The target was an adhesin biosynthesis transcription regulatory family protein from Enterobacteriaceae.

Target sequence: MINEETECGEFIYHHLISEKKLRPGDVPSDVFSLLMEISGIRSKKMINALYANLVKGESRRIVCEKYDVNNGYLSTCLAKLEHINHIVCLLIKIQSKKKSLYLCETTEGNSNICD

Starting nanobody, numbered sequentially along the chain: QVQLVESGGGLVQAGGSLRLSCTASGYPISLFEVAWYRQAPGKERELVAAIELFGDTDYADSVKGRFTISRDNTKNTVSLQMDSLKPEDTAVYYCNARKYEGRGGGTEDFWGQGTQVTVSS

Predicted starting complex, target first:
Amino acid sequence: MINEETECGEFIYHHLISEKKLRPGDVPSDVFSLLMEISGIRSKKMINALYANLVKGESRRIVCEKYDVNNGYLSTCLAKLEHINHIVCLLIKIQSKKKSLYLCETTEGNSNICD
Amino acid sequence: QVQLVESGGGLVQAGGSLRLSCTASGYPISLFEVAWYRQAPGKERELVAAIELFGDTDYADSVKGRFTISRDNTKNTVSLQMDSLKPEDTAVYYCNARKYEGRGGGTEDFWGQGTQVTVSS
């Protein structure tokens, strides 16, 4: 998935790819659940605030007040989730190029993963 | 394709117990909010118990203390333990699995076919 570019150098592509924001309400709940599992975030108040923001679409100001979480800590957790999401996207791209997914089951609907 | 199969229903004497199971195929059940609903003849379908993505549970007042919802991710199953059953618990019980689509896409819901629970006096 590396874009071929008629412009100068890969540095422009790395710069353009370096920022991936998770916007309020844009994250499906199953994706959110997996990102949270990877993140290791355990605070129930923070989990609820992040869910309300990323899945339900409530603003950062509202979720901080509603769930009594610090805005600075919310920003740190969002950045962590954004980084995790970026790495996951890279893994998907790399594994797709290798004709088979590492450690992944087939897409044929069989339940024979890891055999 | 996600499919939910309920099992464990049947006929039981009042005061008895049953354990309902909802097994998902085609998708990890841990990635849904899962709930049990029930519908008695002539009545609206009502929420009985729910388990949220991160484990919090909720119960209808009429079943609190008698019913317990739990999730077993290794079996891809959500269960409803029903103790101290009453004739008023007689209904078809349905498993619902729900996830949110994001970007204002609402919810995606999957329903089982239902399992009959009948509690005799």
């Amino acid at each position: 998935m590396i874009n071929e570019e008629t412009e100068c150098g890969e540095f422009i592509y790395h710069h353009l790819i370096s920022e991936k924001k998770l916007r309020p309400g844009d994250v499906p709940s199953d994706v959110f659940s997996l990102l949270m599992e990877i993140s290791g975030i355990r605070s129930k108040k923070m989990i609820n605030a992040l869910y309300a923001n990323l899945v339900k679409g409530e603003s950062r100001r509202i979720v901080c007040e509603k769930y009594d979480v610090n805005n600075g800590y919310l920003s740190t957790c969002l950045a962590k989730l954004e980084h995790i999401n970026h790495i996951v996207c890279l893994l998907i791209k790399i594994q797709s190029k290798k004709k088979s997914l590492y450690l992944c089951e087939t897409t044929e609907g069989n339940s024979n993963i890891c055999d | 394709q996600v499919q939910l199969v309920e099992s464990g229903g049947g006929l039981v004497q009042a005061g008895g117990s049953l354990r309902l199971s909802c097994t998902a195929s085609g998708y990890p059940i841990s990635l849904f909010e899962v709930a049990w609903y029930r519908q008695a003849p002539g009545k609206e379908r009502e929420l009985v118990a729910a388990i949220e993505l991160f484990g919090d549970t909720d119960y209808a007042d009429s079943v609190k203390g008698r019913f317990t919802i739990s999730r077993d991710n290794t079996k891809n199953t959500v269960s409803l333990q029903m103790d101290s059953l009453k004739p008023e618990d007689t209904a078809v019980y349905y498993c619902n699995a729900r996830k949110y689509e994001g970007r204002g896409g609402g919810t995606e819901d999957f329903w089982g076919q239902g399992t009959q629970v009948t509690v005799s006096s």

All structures and binding outcomes here were predicted, with no affinity measurements behind them.

In round 1, the binder changes Phe54→Ile and Tyr100→Gln sent computed binding down. In CDR2, Phe54 had rested against target Phe32, Ser33, Met36 and Ile47, whereas the smaller isoleucine reached only Ile47. In CDR3, Gln100 kept the backbone hydrogen bonds to target Ser29 but lost tyrosine's contact with target Lys56. Either missing ring could have contributed.

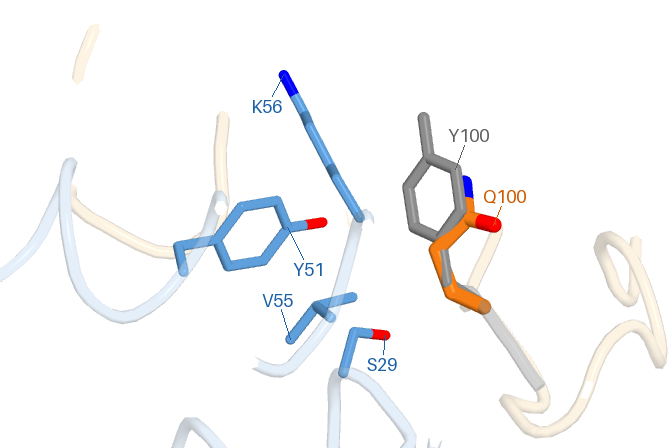
Tyr100→Gln near target Ser29, Val55 and Lys56, with the old side chain gray, the new one orange and target residues blue. Dashes in these pictures mark polar contacts in a single prediction; the text goes by what most predictions agree on, which may be fewer bonds.

Round 2 tried Leu31→Trp, Phe54→Leu and Arg103→Pro on the starting design, and computed binding went down sharply. The variant could not be placed reliably. Binder Leu31 had lain against target Asp30 and Leu34, and binder Arg103 had hydrogen-bonded to target Gly25 backbone to backbone. Tryptophan's bulk, proline's rigidity or the lost Phe54 ring may have spoiled the fit.

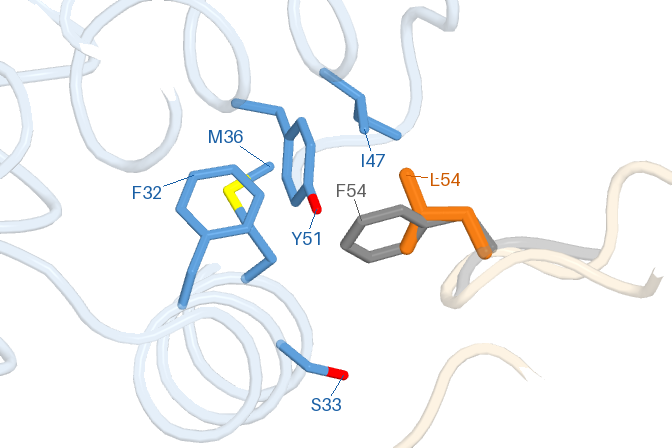
Phe54→Leu, overlaid on the earlier pose, near target Phe32, Met36 and Ile47.

Computed binding went down with Leu53→Tyr, Asp56→Tyr and Arg103→Ser in round 3. Tyr53 added a hydrogen bond to target Ser29 and packing against target Tyr51. However, the other changes removed salt bridges to target Lys44 and Asp26, and binder Phe54 lost contact with target Ser33, which together may have outweighed the additions.

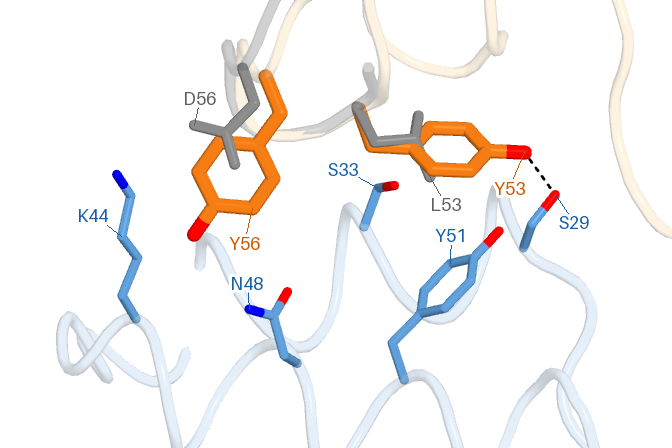
Leu53→Tyr and Asp56→Tyr near target Ser29, Lys44 and Tyr51.

Round 4 introduced Ser30→Arg, Phe32→Leu and Glu101→Leu, and computed binding went up, making this the running best. In CDR1, Ser30 had only grazed target Ser33, but the long, positive arginine formed a salt bridge with target Glu37. That plausibly helped, although it was not tested alone. Binder position 32 still had no steady contact, and 101 still only brushed target Pro28. Elsewhere, binder Arg103 lost its salt bridge to target Asp26.

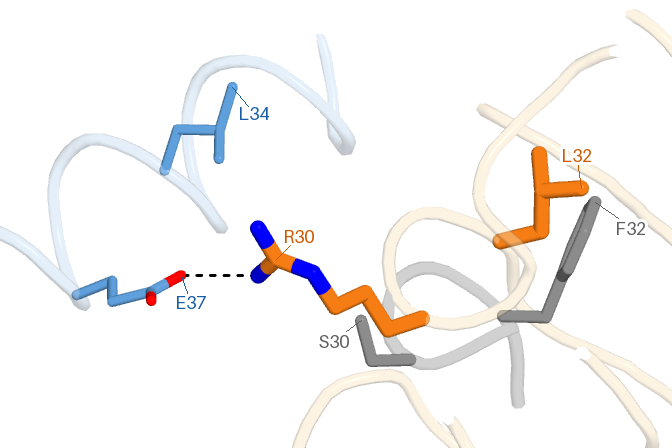
Ser30→Arg and Phe32→Leu with target Leu34 and Glu37.

Adding Leu31→Arg, Leu101→Tyr and Gly102→Thr to that design in round 5 drove computed binding far down. No dependable complex emerged to explain why. Arginine may have suited the nonpolar target Leu34 poorly, or threonine may have crowded target loop residues 25–28, which the glycine had skimmed.

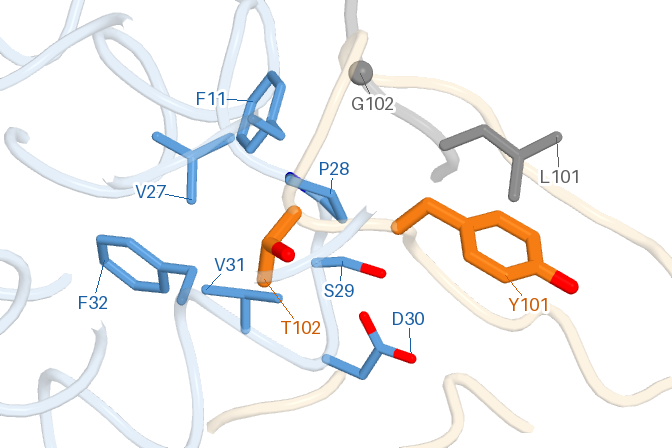
Gly102→Thr and Leu101→Tyr, overlaid on the earlier pose, near target Val27, Pro28 and Ser29.

With Tyr27→Arg and Leu53→Gln in round 6, computed binding went down steeply. Arg27 replaced tyrosine's hydrogen bond and packing at target Asp30 with a salt bridge. Gln53 hydrogen-bonded to target Ser29, Ser33 and Tyr51 but lost leucine's packing against that tyrosine. Polar groups must shed water to form such bonds, so these may have been poor compensation for the lost packing.

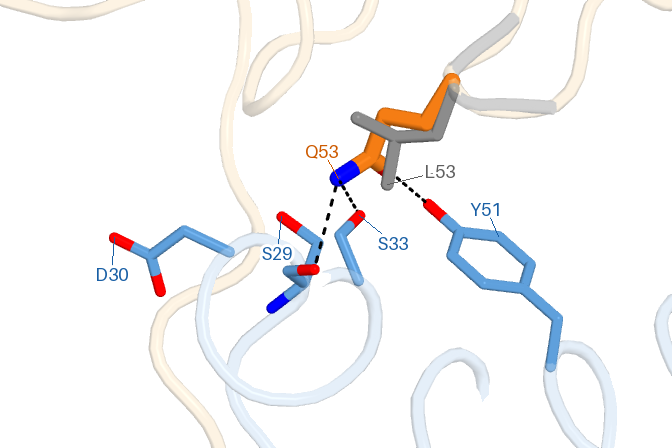
Leu53→Gln near target Ser29, Ser33 and Tyr51.

Round 7 paired Tyr100→Leu with Leu101→Asn, and computed binding went down. Leu100 retained the backbone bonds to target Ser29 and contact with target Val55, but no longer lay against Ser29 or reached target Lys56. Asn101, like leucine, hardly met target Pro28. Either the reduced packing or the added polarity could have mattered.

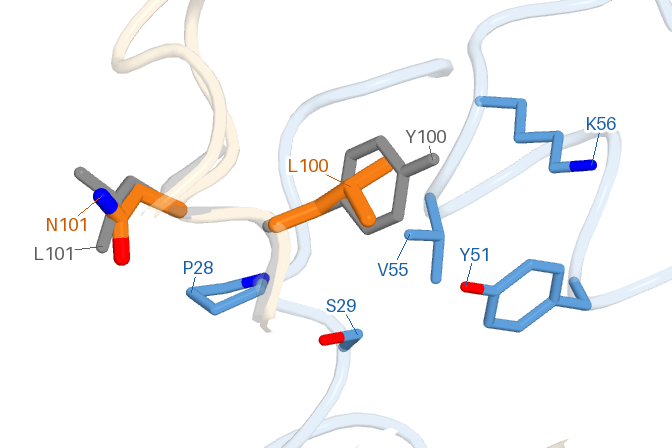
Tyr100→Leu and Leu101→Asn near target Pro28, Val55 and Lys56.

Leu31→Pro and Tyr100→Arg left computed binding about level in round 8 and were not kept. Proline preserved the packing against target Asp30 and Leu34. Arg100 gave up the same contacts as Leu100 had, so those losses alone did not explain round 7. Regained packing by binder Leu53 and Lys99 may have compensated here.

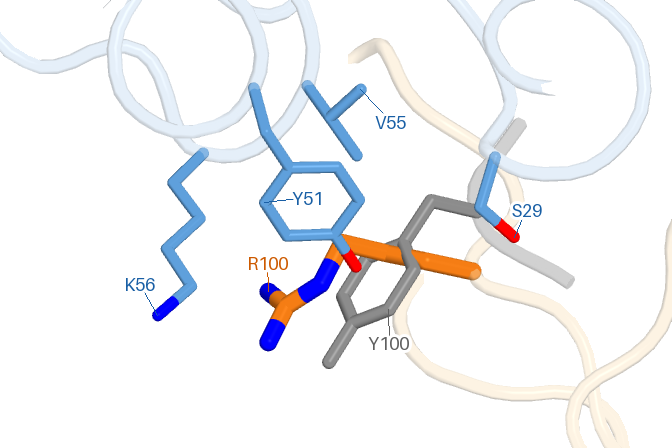
Tyr100→Arg near target Ser29, Val55 and Lys56.

In round 9, computed binding went down after Arg30→Asn and Arg103→His. His103 kept arginine's contacts and added a hydrogen bond to target Asp26. The short, neutral Asn30 lost the salt bridge to target Glu37, which seemed the likelier cause.

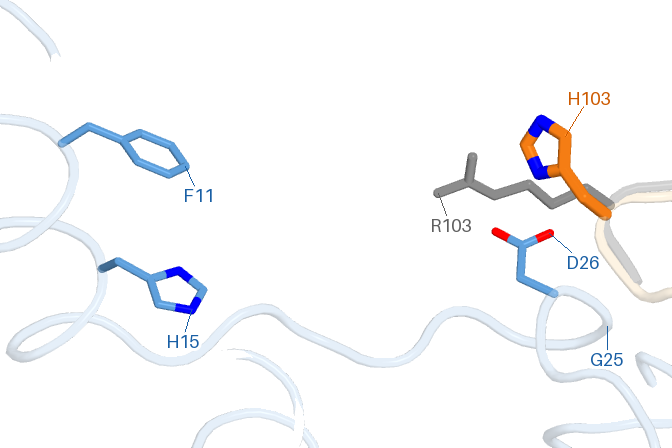
Arg103→His near target Gly25 and Asp26.

Round 10 combined Arg30→Phe, Glu33→Thr and Arg103→Gly, and computed binding went far down. The binding position became uncertain, leaving the new contacts unknown. Phenylalanine could not supply a charge for target Glu37, threonine may have been unable to keep glutamate's hydrogen bond to target Tyr51, and glycine may have loosened CDR3.

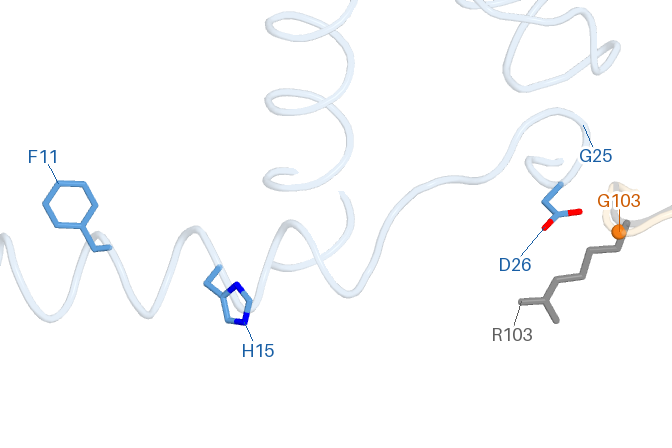
Arg103→Gly near target Gly25 and Asp26.

Arg30→Glu, Phe54→Lys and Gly102→Glu brought computed binding down heavily in round 11. No trustworthy pose was found. Judging from the running best, Glu30 would have faced a like charge in target Glu37, while Lys54 would have carried a charge into the hydrophobic patch around target Met36 and Ile47.

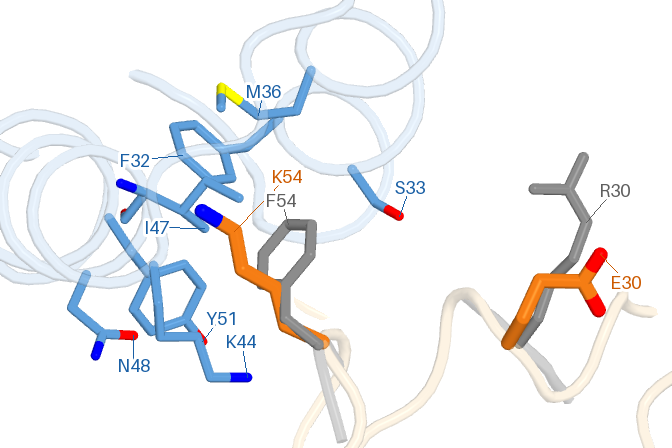
Phe54→Lys and Arg30→Glu, overlaid on the earlier pose, with target Phe32, Met36 and Ile47.

Round 12 made the changes Lys99→Glu, Leu101→Met and Arg103→Ser, and computed binding went down by a wide margin. The prediction did not settle on an interface. Binder Lys99 had formed a salt bridge with target Asp30, so reversing its charge may have introduced repulsion, though the other changes could have contributed.

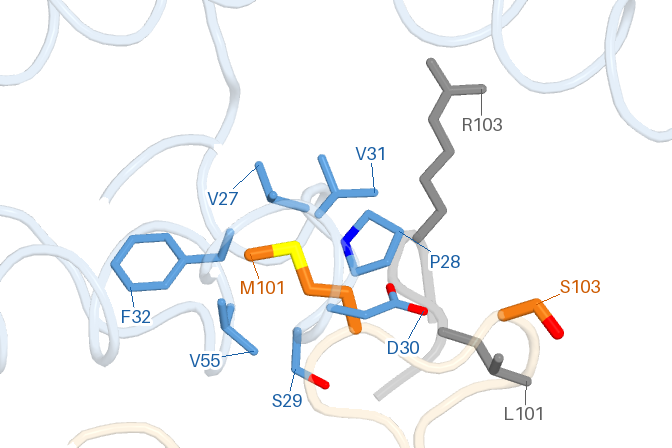
Arg103→Ser and Leu101→Met, overlaid on the earlier pose, near target Val27, Pro28 and Ser29.

The reversions Arg30→Ser and Leu101→Glu in round 13 took computed binding down. The salt bridge to target Glu37 disappeared, while that between binder Arg103 and target Asp26 returned. Because binder Leu32 remained, it evidently could not deliver the whole round 4 gain by itself.

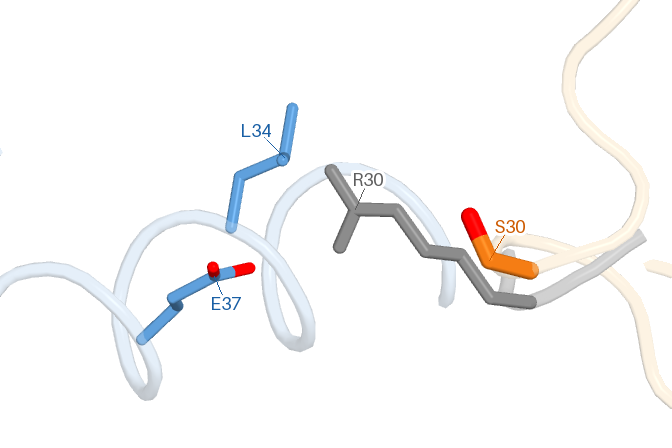
Arg30→Ser near target Leu34 and Glu37.

For Leu31→Trp, Tyr100→Trp and Arg103→Asn in round 14, computed binding went down sharply. There was no credible bound arrangement to inspect. Tryptophan may have been too large beside target Asp30 and Leu34, or beside target Val55 and Lys56. Both Trp31 variants had fared badly, but both also replaced binder Arg103.

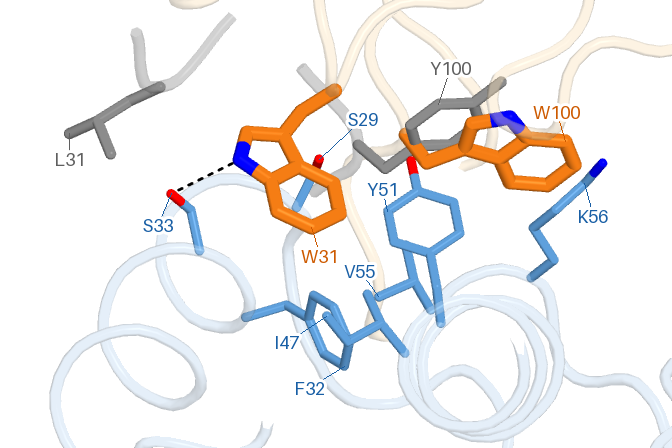
Tyr100→Trp and Leu31→Trp with target Ser29, Ser33, Val55 and Lys56.

Computed binding held roughly steady with Tyr100→Phe and Arg103→Lys in round 15, and the round 4 design remained the running best. Phe100 kept tyrosine's packing without its hydrogen bond to target Lys56, suggesting that the hydroxyl was dispensable. Lys103 reproduced arginine's contacts with target Gly25 and Asp26.

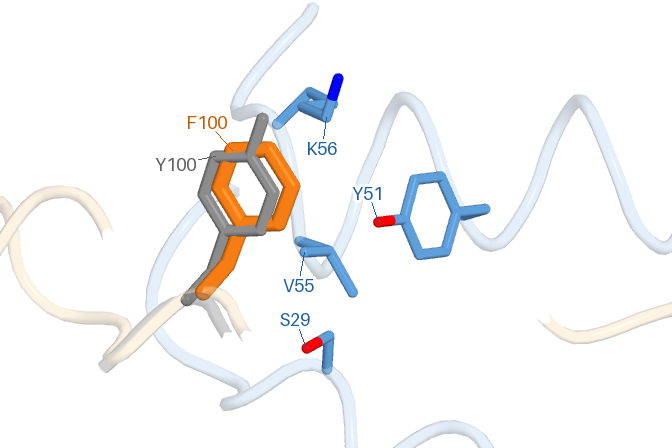
Tyr100→Phe near target Ser29, Val55 and Lys56.

Round 16 tried Leu31→Phe, Leu101→Ile and Gly106→Glu; computed binding went up, and all were carried forward. Phe31 kept leucine's contacts, extended onto target Ser33 and made a backbone hydrogen bond to target Ser29. Ile101 only brushed target Pro28, and Glu106 had no steady partner, so the broad ring was a plausible but unproven cause. Elsewhere, binder Glu33 and Glu52 gained salt bridges to target Lys56, while binder Lys99 lost its bridge to target Asp30.

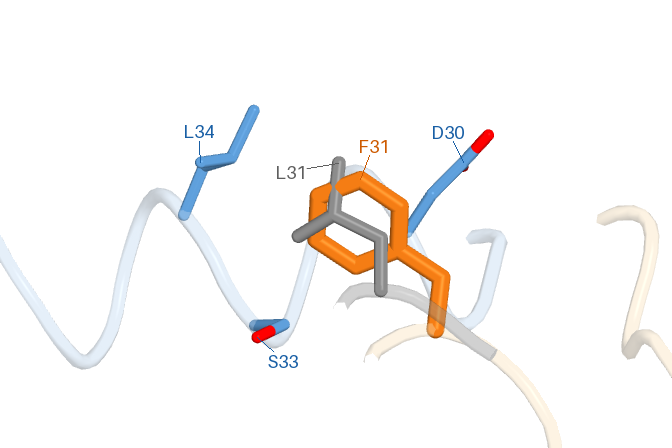
Leu31→Phe near target Asp30, Ser33 and Leu34.

With Glu33→Asp and Asp56→Leu in round 17, computed binding went up, and both were kept. The shorter Asp33 still hydrogen-bonded to and lay against target Tyr51 but lost the bridge to target Lys56. Leu56 gave up aspartate's bonds to target Lys44 and Asn48, merely grazing target Asn48 and Tyr67. Binder Glu52 gained packing against target Tyr51, but the contacts did not readily explain the improvement.

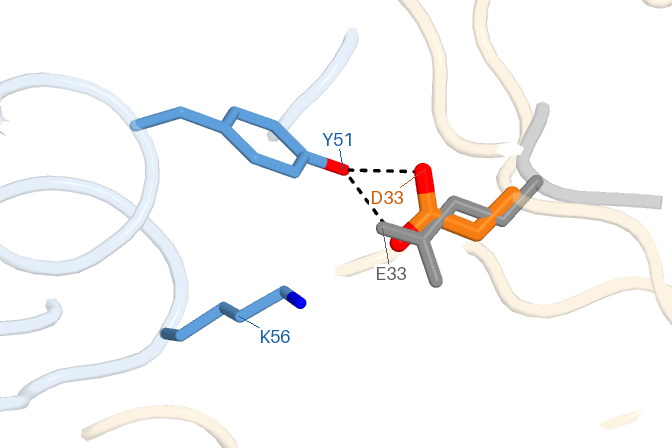
Glu33→Asp near target Tyr51 and Lys56.

The round 17 design was the best overall, with computed binding far above that of the start: QVQLVESGGGLVQAGGSLRLSCTASGYPIRFLDVAWYRQAPGKERELVAAIELFGLTDYADSVKGRFTISRDNTKNTVSLQMDSLKPEDTAVYYCNARKYIGRGGETEDFWGQGTQVTVSS

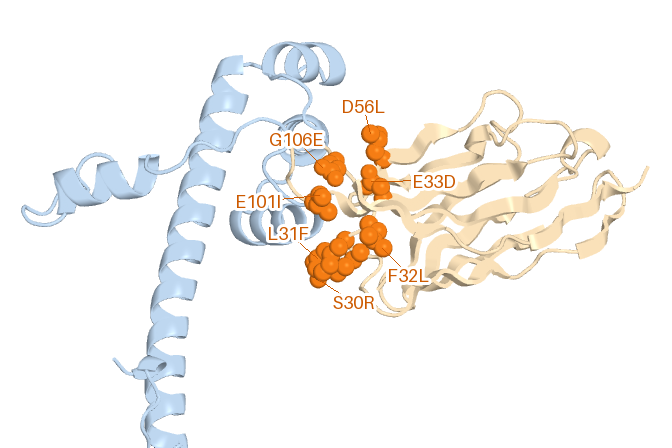
The final complex, with the target pale blue, the binder pale orange and side chains that differ from the start as orange spheres.

Overall, the predictions favored a binder that covered the target's helical surface with aromatic and nonpolar side chains: Phe31 against target Asp30, Ser33 and Leu34, Leu53 against target Ser33 and Tyr51, and Phe54 on the patch formed by target Phe32, Met36 and Ile47. Tyrosine or phenylalanine at binder position 100 suited target Val55 and Lys56, although arginine was tolerated in one combination. The favored polar pairings were binder Arg30 with target Glu37, binder Tyr27 with target Asp30, binder Asp33 with target Tyr51, and binder Glu52 with target Lys56. CDR3 also used its backbone, with position 100 bonding to target Ser29 and positions 103 and 104 to target Gly25.

The predictions disfavored combinations that removed binder Arg30, replaced Phe54 or Leu53, put tryptophan or arginine at 31, enlarged Gly102 or made position 99 acidic. Since changes always came in groups, these preferences remained inferences, and extra hydrogen bonds or salt bridges alone were an unreliable guide to computed binding.